Q: A tryptophan keeps company with two arginines at the binding site of this target, a Mor transcription activator family protein from Enterobacteriaceae.

The target sequence is: MSKELKQVRELLPDIITELVDLIGWHNTVKMIERLGGCSFLVSKIDNRSDSKRASLLRKILPDNDVRIIQKQYGGETIYIPRCHSALRQLRNLSFMADYNRLIKSGQSQRFILMELCPKYGISDRWAQRIITESCDYHKQLPLL

The starting minibinder is: DEALERELRELEQIYRALMAQYRIVKREMEEDGRDDEENRSLARYLENLLELARREIEEVERKMQ

Modelled complex:
């Protein structure tokens, strides 16, 4: 497994991995598409006052999978985080690794940016900002 | 052989989690009106990671045959 995928593995939220283990990939994707970025209070199985929340989950998942979620998380608020900040940091570190490798190979900054800006979907100005901030602040990858 | 099966399961979990994050970003861009430079770049990076994970899955599957 590549170093980049090992870093990604360490940054992935545990809740996503837990959901995949409990209800499988297909149902986890449905939850993420509908509830991603939201906090959701999971009703306990026997909570009569909470039929509306259980009904909302049943619009997304089969009844058996709703019961699995309630057994594991009943009475808890779960949050399916957007990993945007951690993934942006990893993107910038991946960009800087590529940049430094190409600089050491003797390529000019102009030619390097012509390759890397399309690869990472960033503008020249944004790339120059990443380079400047990396040189000023970071010696090692912060793992968050 | 057992080590390869473990690596395949881990790679598939990584692929699925990356795809989930990608779909969140795409929904935000398409439905929530957040089609900005940051989200476009993040979607691009996630596409690159998905392709990397797919290639590594195929390599492990080849070794298992």

How do they fit together?

A: The binder's first helix runs from target Met1 toward Glu33, while its second crosses target Trp126, Arg91 and Leu87. All structures and binding effects here are computed estimates, untested by experiment. Each step makes replacements in the parent, the best binder so far.

Q: How would p.Arg44Tyr with p.Glu56Arg change the interaction with the target?

A: They are predicted to weaken it, so the parent stays. Binder Tyr44 keeps the contact with target Tyr120 and adds Gly121. However, binder Glu56 hydrogen-bonds to target Ser2 and rests against Met1 and Leu5, whereas arginine only grazes Met1. That loss may outweigh the gain.

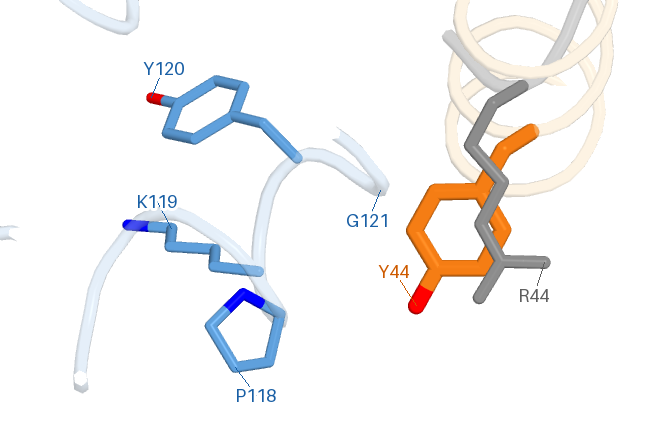
Binder p.Arg44Tyr is shown with the old side chain gray, the new one orange, and target Pro118, Lys119, Tyr120 and Gly121 blue. Throughout, dashed lines are the polar contacts of just the one model drawn; the description keeps to bonds found in a majority of the models.

Q: Is p.Arg16Asp likely to make the binder stickier?

A: Yes, it is predicted to be stickier and becomes the parent. Aspartate keeps arginine's contact with target Trp25 and adds Val20, while binder Ile24 gains target Glu33. These modest changes don't clearly explain why reversing the charge helps.

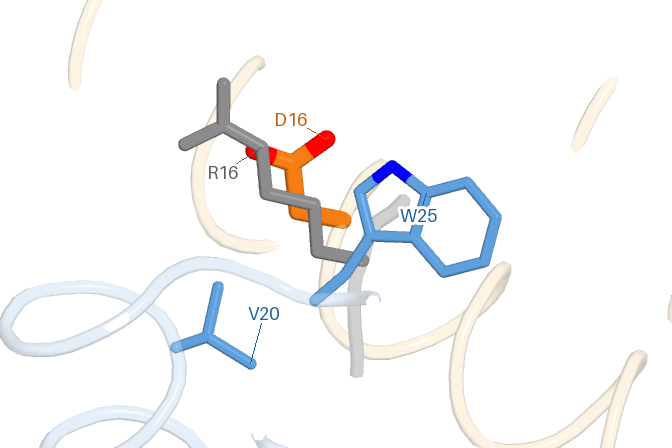
Binder p.Arg16Asp appears beside target Val20 and Trp25.

Q: Would a variant with p.Gln13Asn, p.Glu38Asp and p.Tyr45Gly outcompete the parent?

A: No, it is expected to lose badly, and no reliable bound arrangement emerges. Glycine deletes a ring lying against target Leu90, Arg91, Ser94 and Tyr120, and can destabilize helices. The shorter aspartate may also miss the salt bridges to target Arg88 and Arg91. Binder Gln13 has little contact to lose.

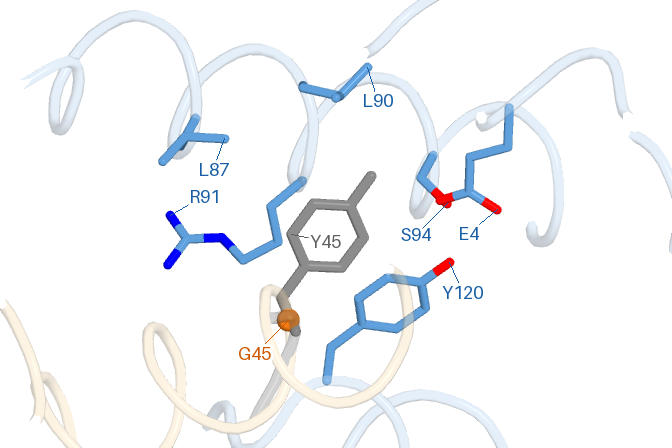
Binder p.Tyr45Gly is overlaid on the parent's pose near target Leu90, Arg91 and Tyr120.

Q: What do p.Leu18His, p.Ile24Phe and p.Ala53Trp do to the strength of the complex?

A: They weaken it greatly in the prediction, leaving the binder's placement uncertain. In the parent, Leu18 meets target Val8, Ile24 meets target Val29, Ile32 and Glu33, and Ala53 meets target Leu5. Rings may crowd these largely nonpolar contacts, though no single replacement can be blamed.

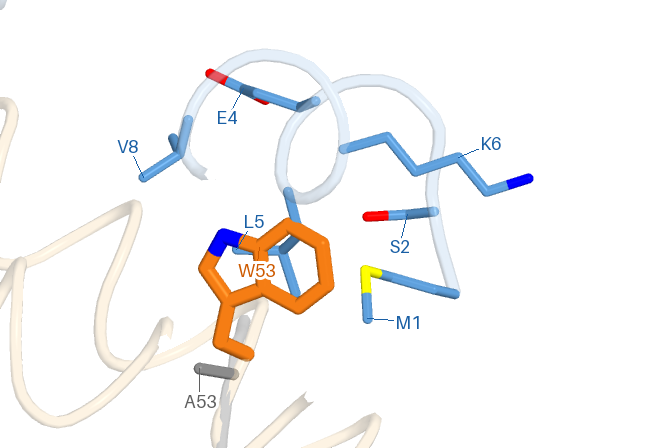
Binder p.Ala53Trp is overlaid on the parent's pose near target Ser2, Leu5 and Val8.

Q: How would p.Glu38Tyr alone change the interaction?

A: It would be much weaker, as modeled. Tyrosine still touches target Trp126 but gives up glutamate's salt bridges to Arg88 and Arg91. This suggests that the patch needs a negative charge, which a neutral ring cannot supply.

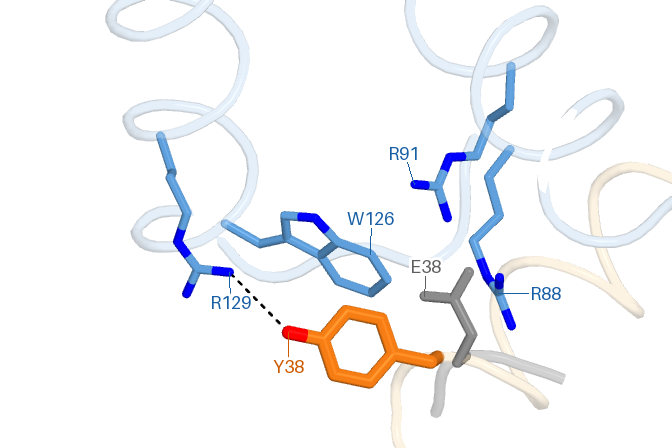
Binder p.Glu38Tyr appears with target Arg88, Arg91 and Trp126.

Q: Is p.Leu46Asn likely to make the binder stickier?

A: No, the prediction is far less sticky. Asparagine still reaches target Leu87, but probably suits that greasy side chain poorly. Binder Gln21 also loses target Leu87, and binder Tyr45 and Asn48 lose their hydrogen bonds to target Glu4 and the Lys119 backbone, respectively.

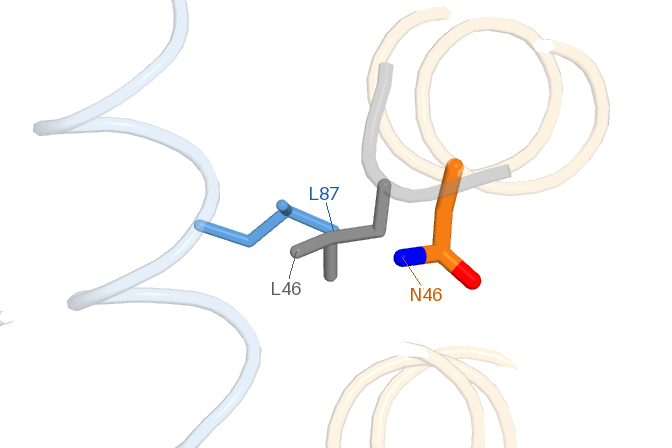
Binder p.Leu46Asn is shown beside target Leu87.

Q: Would p.Gln21Arg, p.Arg27Lys and p.Glu38Gln together outcompete the parent?

A: No, they are predicted to lose heavily, with no dependable docking. In the parent, Gln21 touches target Cys83 and Leu87, and Arg27 pairs with target Glu33. Lysine preserves that charge, but Arg21 may crowd its spot, and neutral Gln38 cannot form salt bridges with the target's arginines.

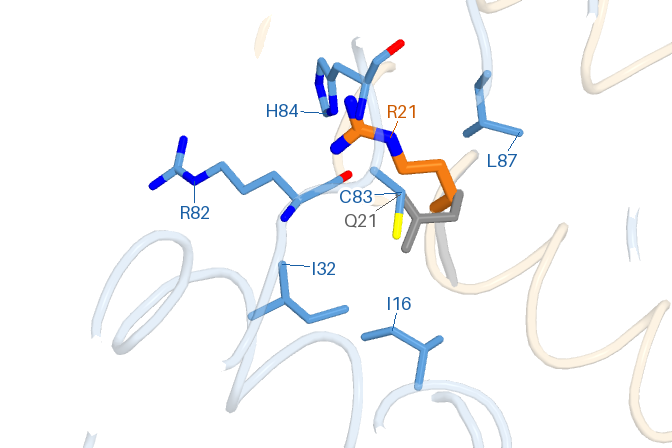
Binder p.Gln21Arg is overlaid on the parent's pose near target Cys83, His84 and Leu87.

Q: What does p.Leu52Ala do to the strength of the complex?

A: Nothing notable is predicted, so the parent stays. Leucine leans on target Leu5, which alanine only brushes, suggesting that this contact contributes little.

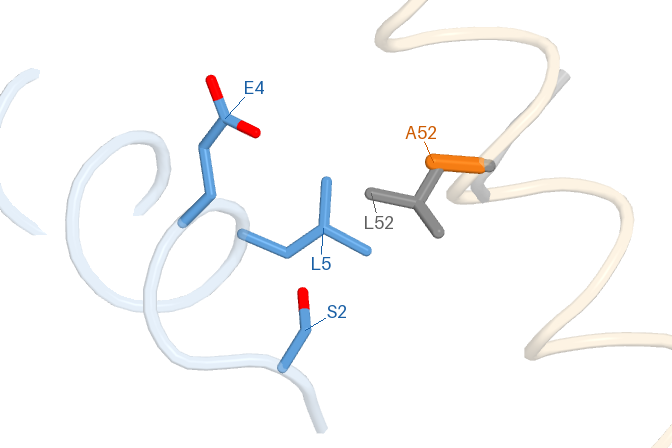
Binder p.Leu52Ala appears with target Ser2, Glu4 and Leu5.

Q: How would p.Leu18Phe, p.Leu42Met and p.Leu49Ala change the interaction?

A: They are expected to weaken it sharply, and the binding geometry becomes unclear. Binder Leu18 and Leu49 both cover target Val8, while binder Leu42 sits against target His84 and Leu87. Reshaping all three leucines may spoil a close hydrophobic fit.

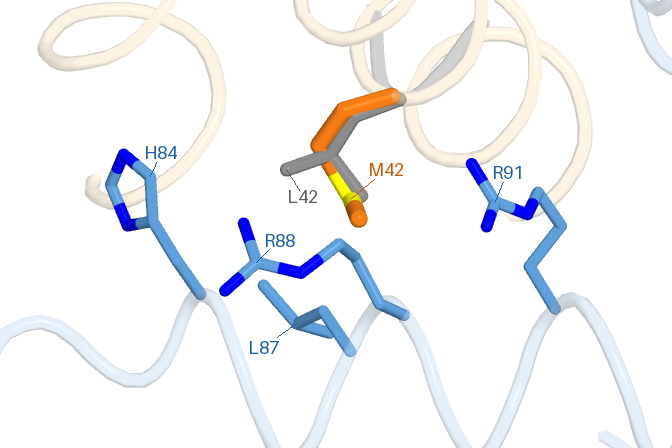
Binder p.Leu42Met is overlaid on the parent's pose near target His84, Leu87 and Arg88.

Q: Are p.Glu7Ile and p.Ile14Tyr likely to make the binder stickier?

A: No, it is modeled as much less sticky. Binder Ile7 cannot make glutamate's hydrogen bond to the target's Met1 backbone, and binder Tyr14 keeps target Arg9 but loses Met1. Binder Leu18 also leaves target Val8, so the hold on the target's amino terminus appears to loosen.

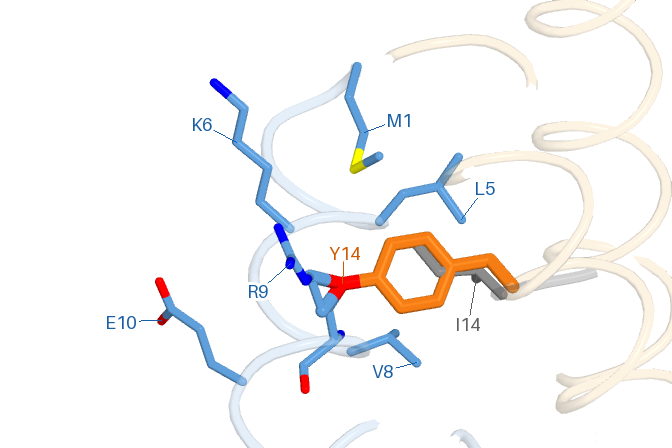
Binder p.Ile14Tyr is shown with target Met1, Val8 and Arg9.

Q: Would the p.Ile24Thr and p.Tyr45Trp variant outcompete the parent?

A: No, it falls far behind in the prediction and cannot be placed with confidence. Threonine offers less nonpolar surface to target Val29 and Ile32, while tryptophan may be too large for tyrosine's place by target Leu90 and Tyr120. Either could be responsible.

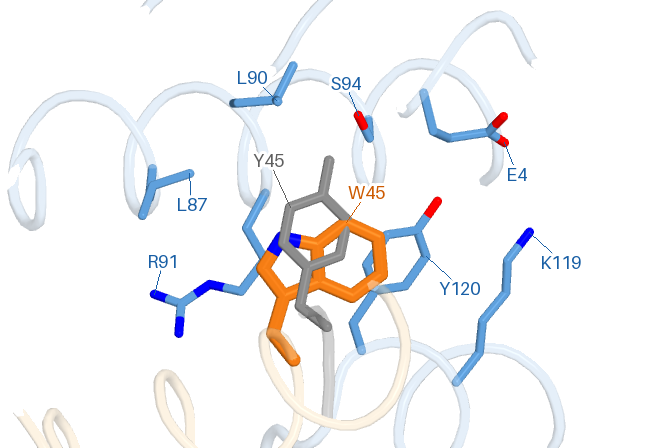
Binder p.Tyr45Trp appears among target Leu90, Arg91 and Tyr120.

Q: What do p.Ala17Phe, p.Tyr45Phe and p.Leu52Lys do to the complex?

A: They are predicted to strengthen it, and all three carry forward. Where alanine hardly reaches the target, binder Phe17 meets target Val8, Leu12 and Cys83, plausibly filling a hydrophobic space. Binder Phe45 retains the ring contacts but loses the hydrogen bond to target Glu4, which now forms a salt bridge with binder Lys52. Their separate contributions are unresolved.

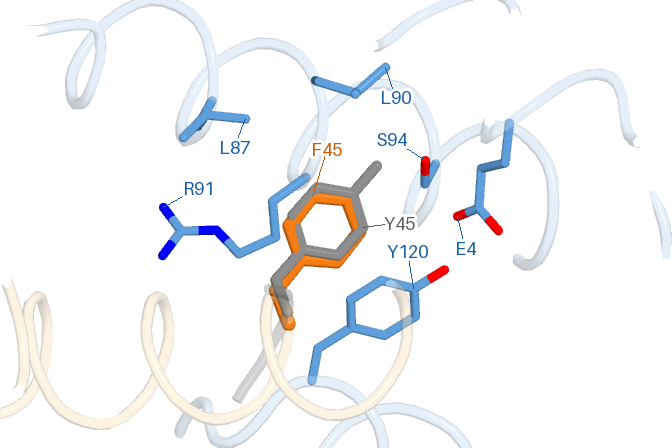
Binder p.Tyr45Phe is shown with target Glu4, Leu90, Arg91 and Tyr120.

Q: How would p.Phe17Leu, p.Gln21Leu and p.Phe45Leu change the interaction?

A: Predicted binding hardly changes, so the parent stays. Binder Leu17 keeps target Leu12 and trades Val8 and Cys83 for Trp25 and Val29, while binder Leu21 picks up Cys83. Binder Leu45 touches target Leu87 and Arg91, and binder Leu49 takes over target Leu90. The redistributed packing may compensate for the missing rings.

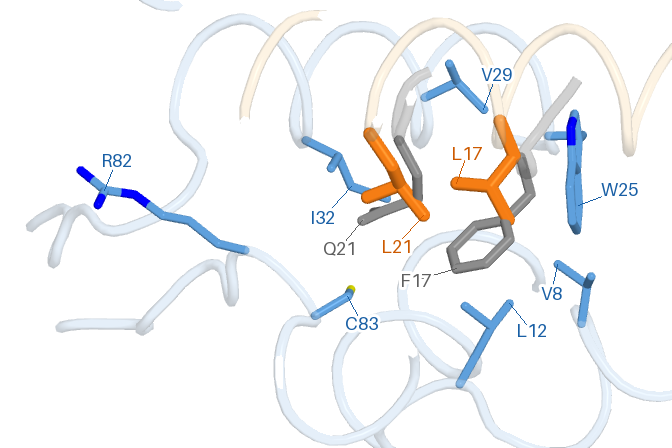
Binder p.Phe17Leu and p.Gln21Leu appear with target Leu12, Trp25, Val29 and Cys83.

Q: Are p.Arg23Pro, p.Glu37Phe and p.Leu46Val likely to make the binder stickier?

A: No, it is expected to be less sticky. Binder Phe37 makes less contact with target Trp126 than glutamate does, and binder Val46 scarcely reaches target Leu87. Proline loses a faint contact with target Glu33 and may distort the binder's first helix.

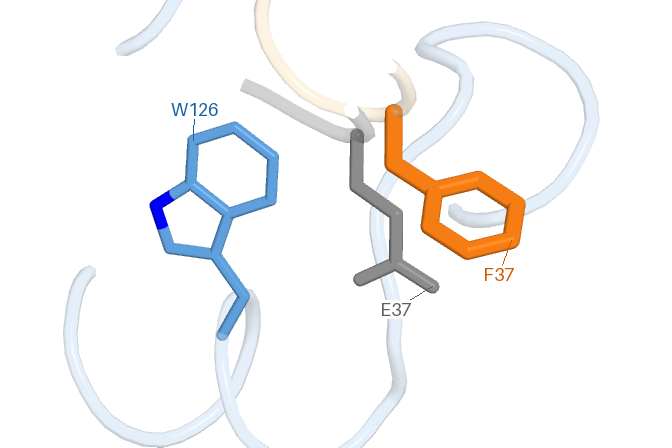
Binder p.Glu37Phe is shown beside target Trp126.

Q: Would the p.Ala20Met and p.Ile24Val variant outcompete the parent?

A: Yes, the prediction favors it, and it becomes the parent. Alanine only skims target Val29, whereas the long, flexible methionine lies across Val29, Ile32 and Glu33. Binder Val24 keeps target Glu33 but gives up Ile32, perhaps making room for methionine. Binder Phe17 also gains target Val29.

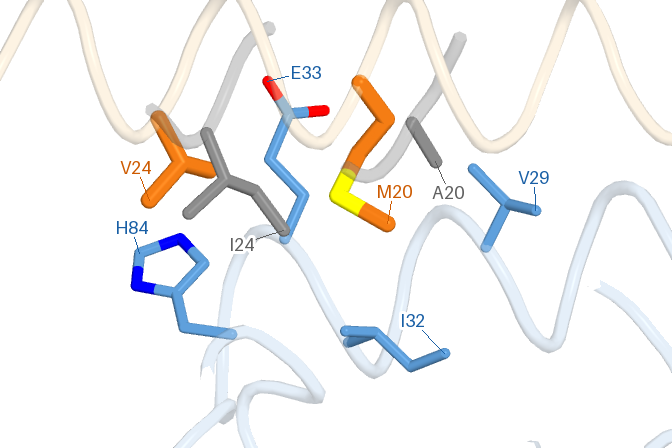
Binder p.Ile24Val and p.Ala20Met appear with target Val29, Ile32 and Glu33.

Q: What do p.Leu11Tyr and p.Gln21Tyr do to the strength of the complex?

A: Its computed strength drops steeply. Both tyrosines add contacts, Tyr11 with target Ser2 and Leu5, and Tyr21 with target Cys83 and His84. Yet hydrogen bonds to target Arg9 and the backbones of Met1, Trp25 and Arg82 disappear. The rings may push the binder's first helix out of position.

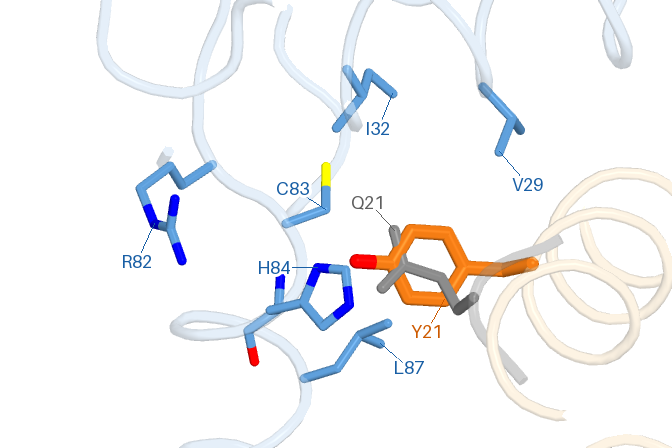
Binder p.Gln21Tyr is shown with target Arg82, Cys83, His84 and Leu87.

Q: How would p.Gln21Ala change the interaction?

A: It likely wouldn't, according to the prediction, and the parent stays. Alanine drops the hydrogen bonds to target His84 and the Arg82 backbone, and only grazes Leu87. Those bonds may do little more than repay the cost of taking glutamine out of water.

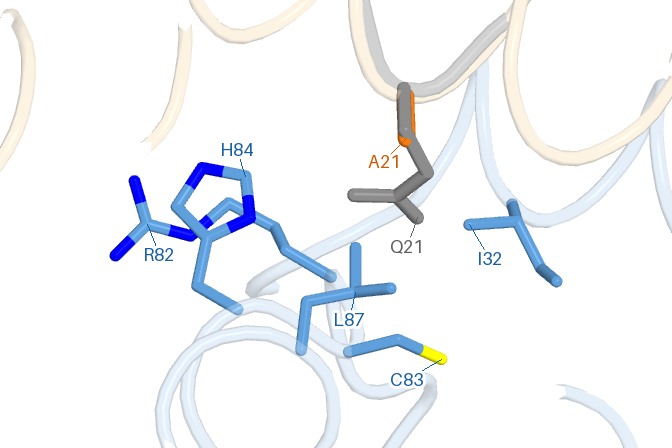
Binder p.Gln21Ala appears near target Arg82, His84 and Leu87.

Q: Is p.Arg44Lys likely to make the binder stickier?

A: No, modeled binding is about the same, so arginine stays. It lightly skirts target Pro118 through Gly121, whereas lysine settles against Lys119. Exchanging one long, positive side chain for another seems to matter little here.

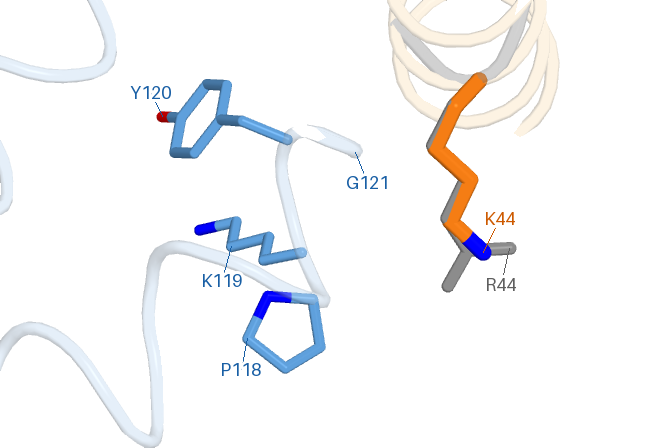
Binder p.Arg44Lys is shown beside target Pro118 through Gly121.

Q: Would the p.Asp16Ile and p.Arg44Glu variant outcompete the parent?

A: No, it is predicted to lose by a wide margin. Unlike the lightly touching aspartate, isoleucine presses against target Ile16, Trp25, Thr28, Val29 and Ile32, but binder Gln13 loses its hydrogen bonds to target Arg9 and Trp25. Binder Glu44 remains peripheral. A shifted helix or the charge reversal could be responsible.

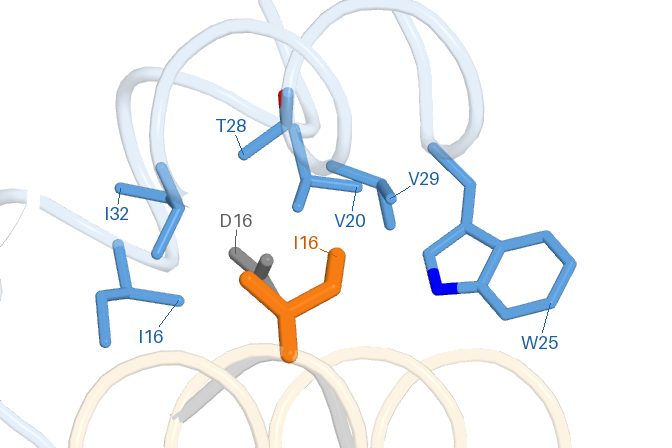
Binder p.Asp16Ile appears near target Trp25, Val29 and Ile32, with the parent overlaid on the new pose.

Q: Which design comes out best overall?

A: The one carrying p.Arg16Asp, p.Ala17Phe, p.Ala20Met, p.Ile24Val, p.Tyr45Phe and p.Leu52Lys. It is predicted to bind far better than the start, with a confidently modeled interface.

Its sequence is: DEALERELRELEQIYDFLMMQYRVVKREMEEDGRDDEENRSLARFLENLLEKARREIEEVERKMQ

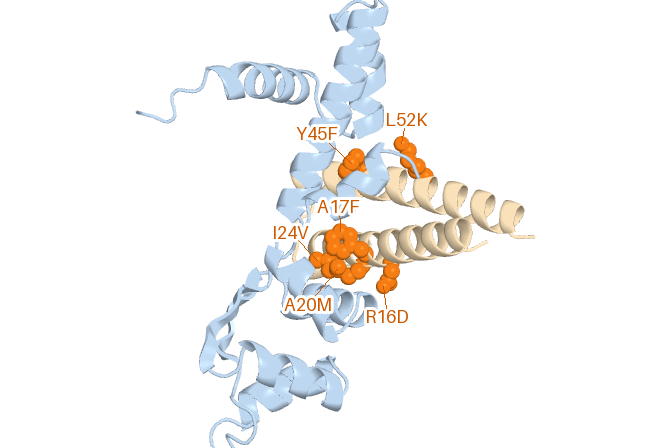
The final complex shows the target pale blue and the binder pale orange, with side chains that differ from the start as orange spheres.

Q: What does this target want from a binder?

A: The predictions most clearly favor glutamate at binder position 38, facing target Arg88 and Arg91 beside Trp126, and leucine at 46, against target Leu87. Combined replacements also support sizable hydrophobic side chains at binder positions 17 and 20, covering target Leu12, Val29 and Ile32, and phenylalanine at 45 together with lysine at 52, near target Glu4. Aspartate is preferred to arginine at binder position 16, while 21 tolerates alanine and 44 tolerates lysine.

The predictions disfavor removing the charge at binder position 38 or making 46 polar. In combinations, they also disfavor glycine or tryptophan at 45, proline within the first helix, and added bulk that comes at the expense of hydrogen bonds from binder Glu7 and Gln13.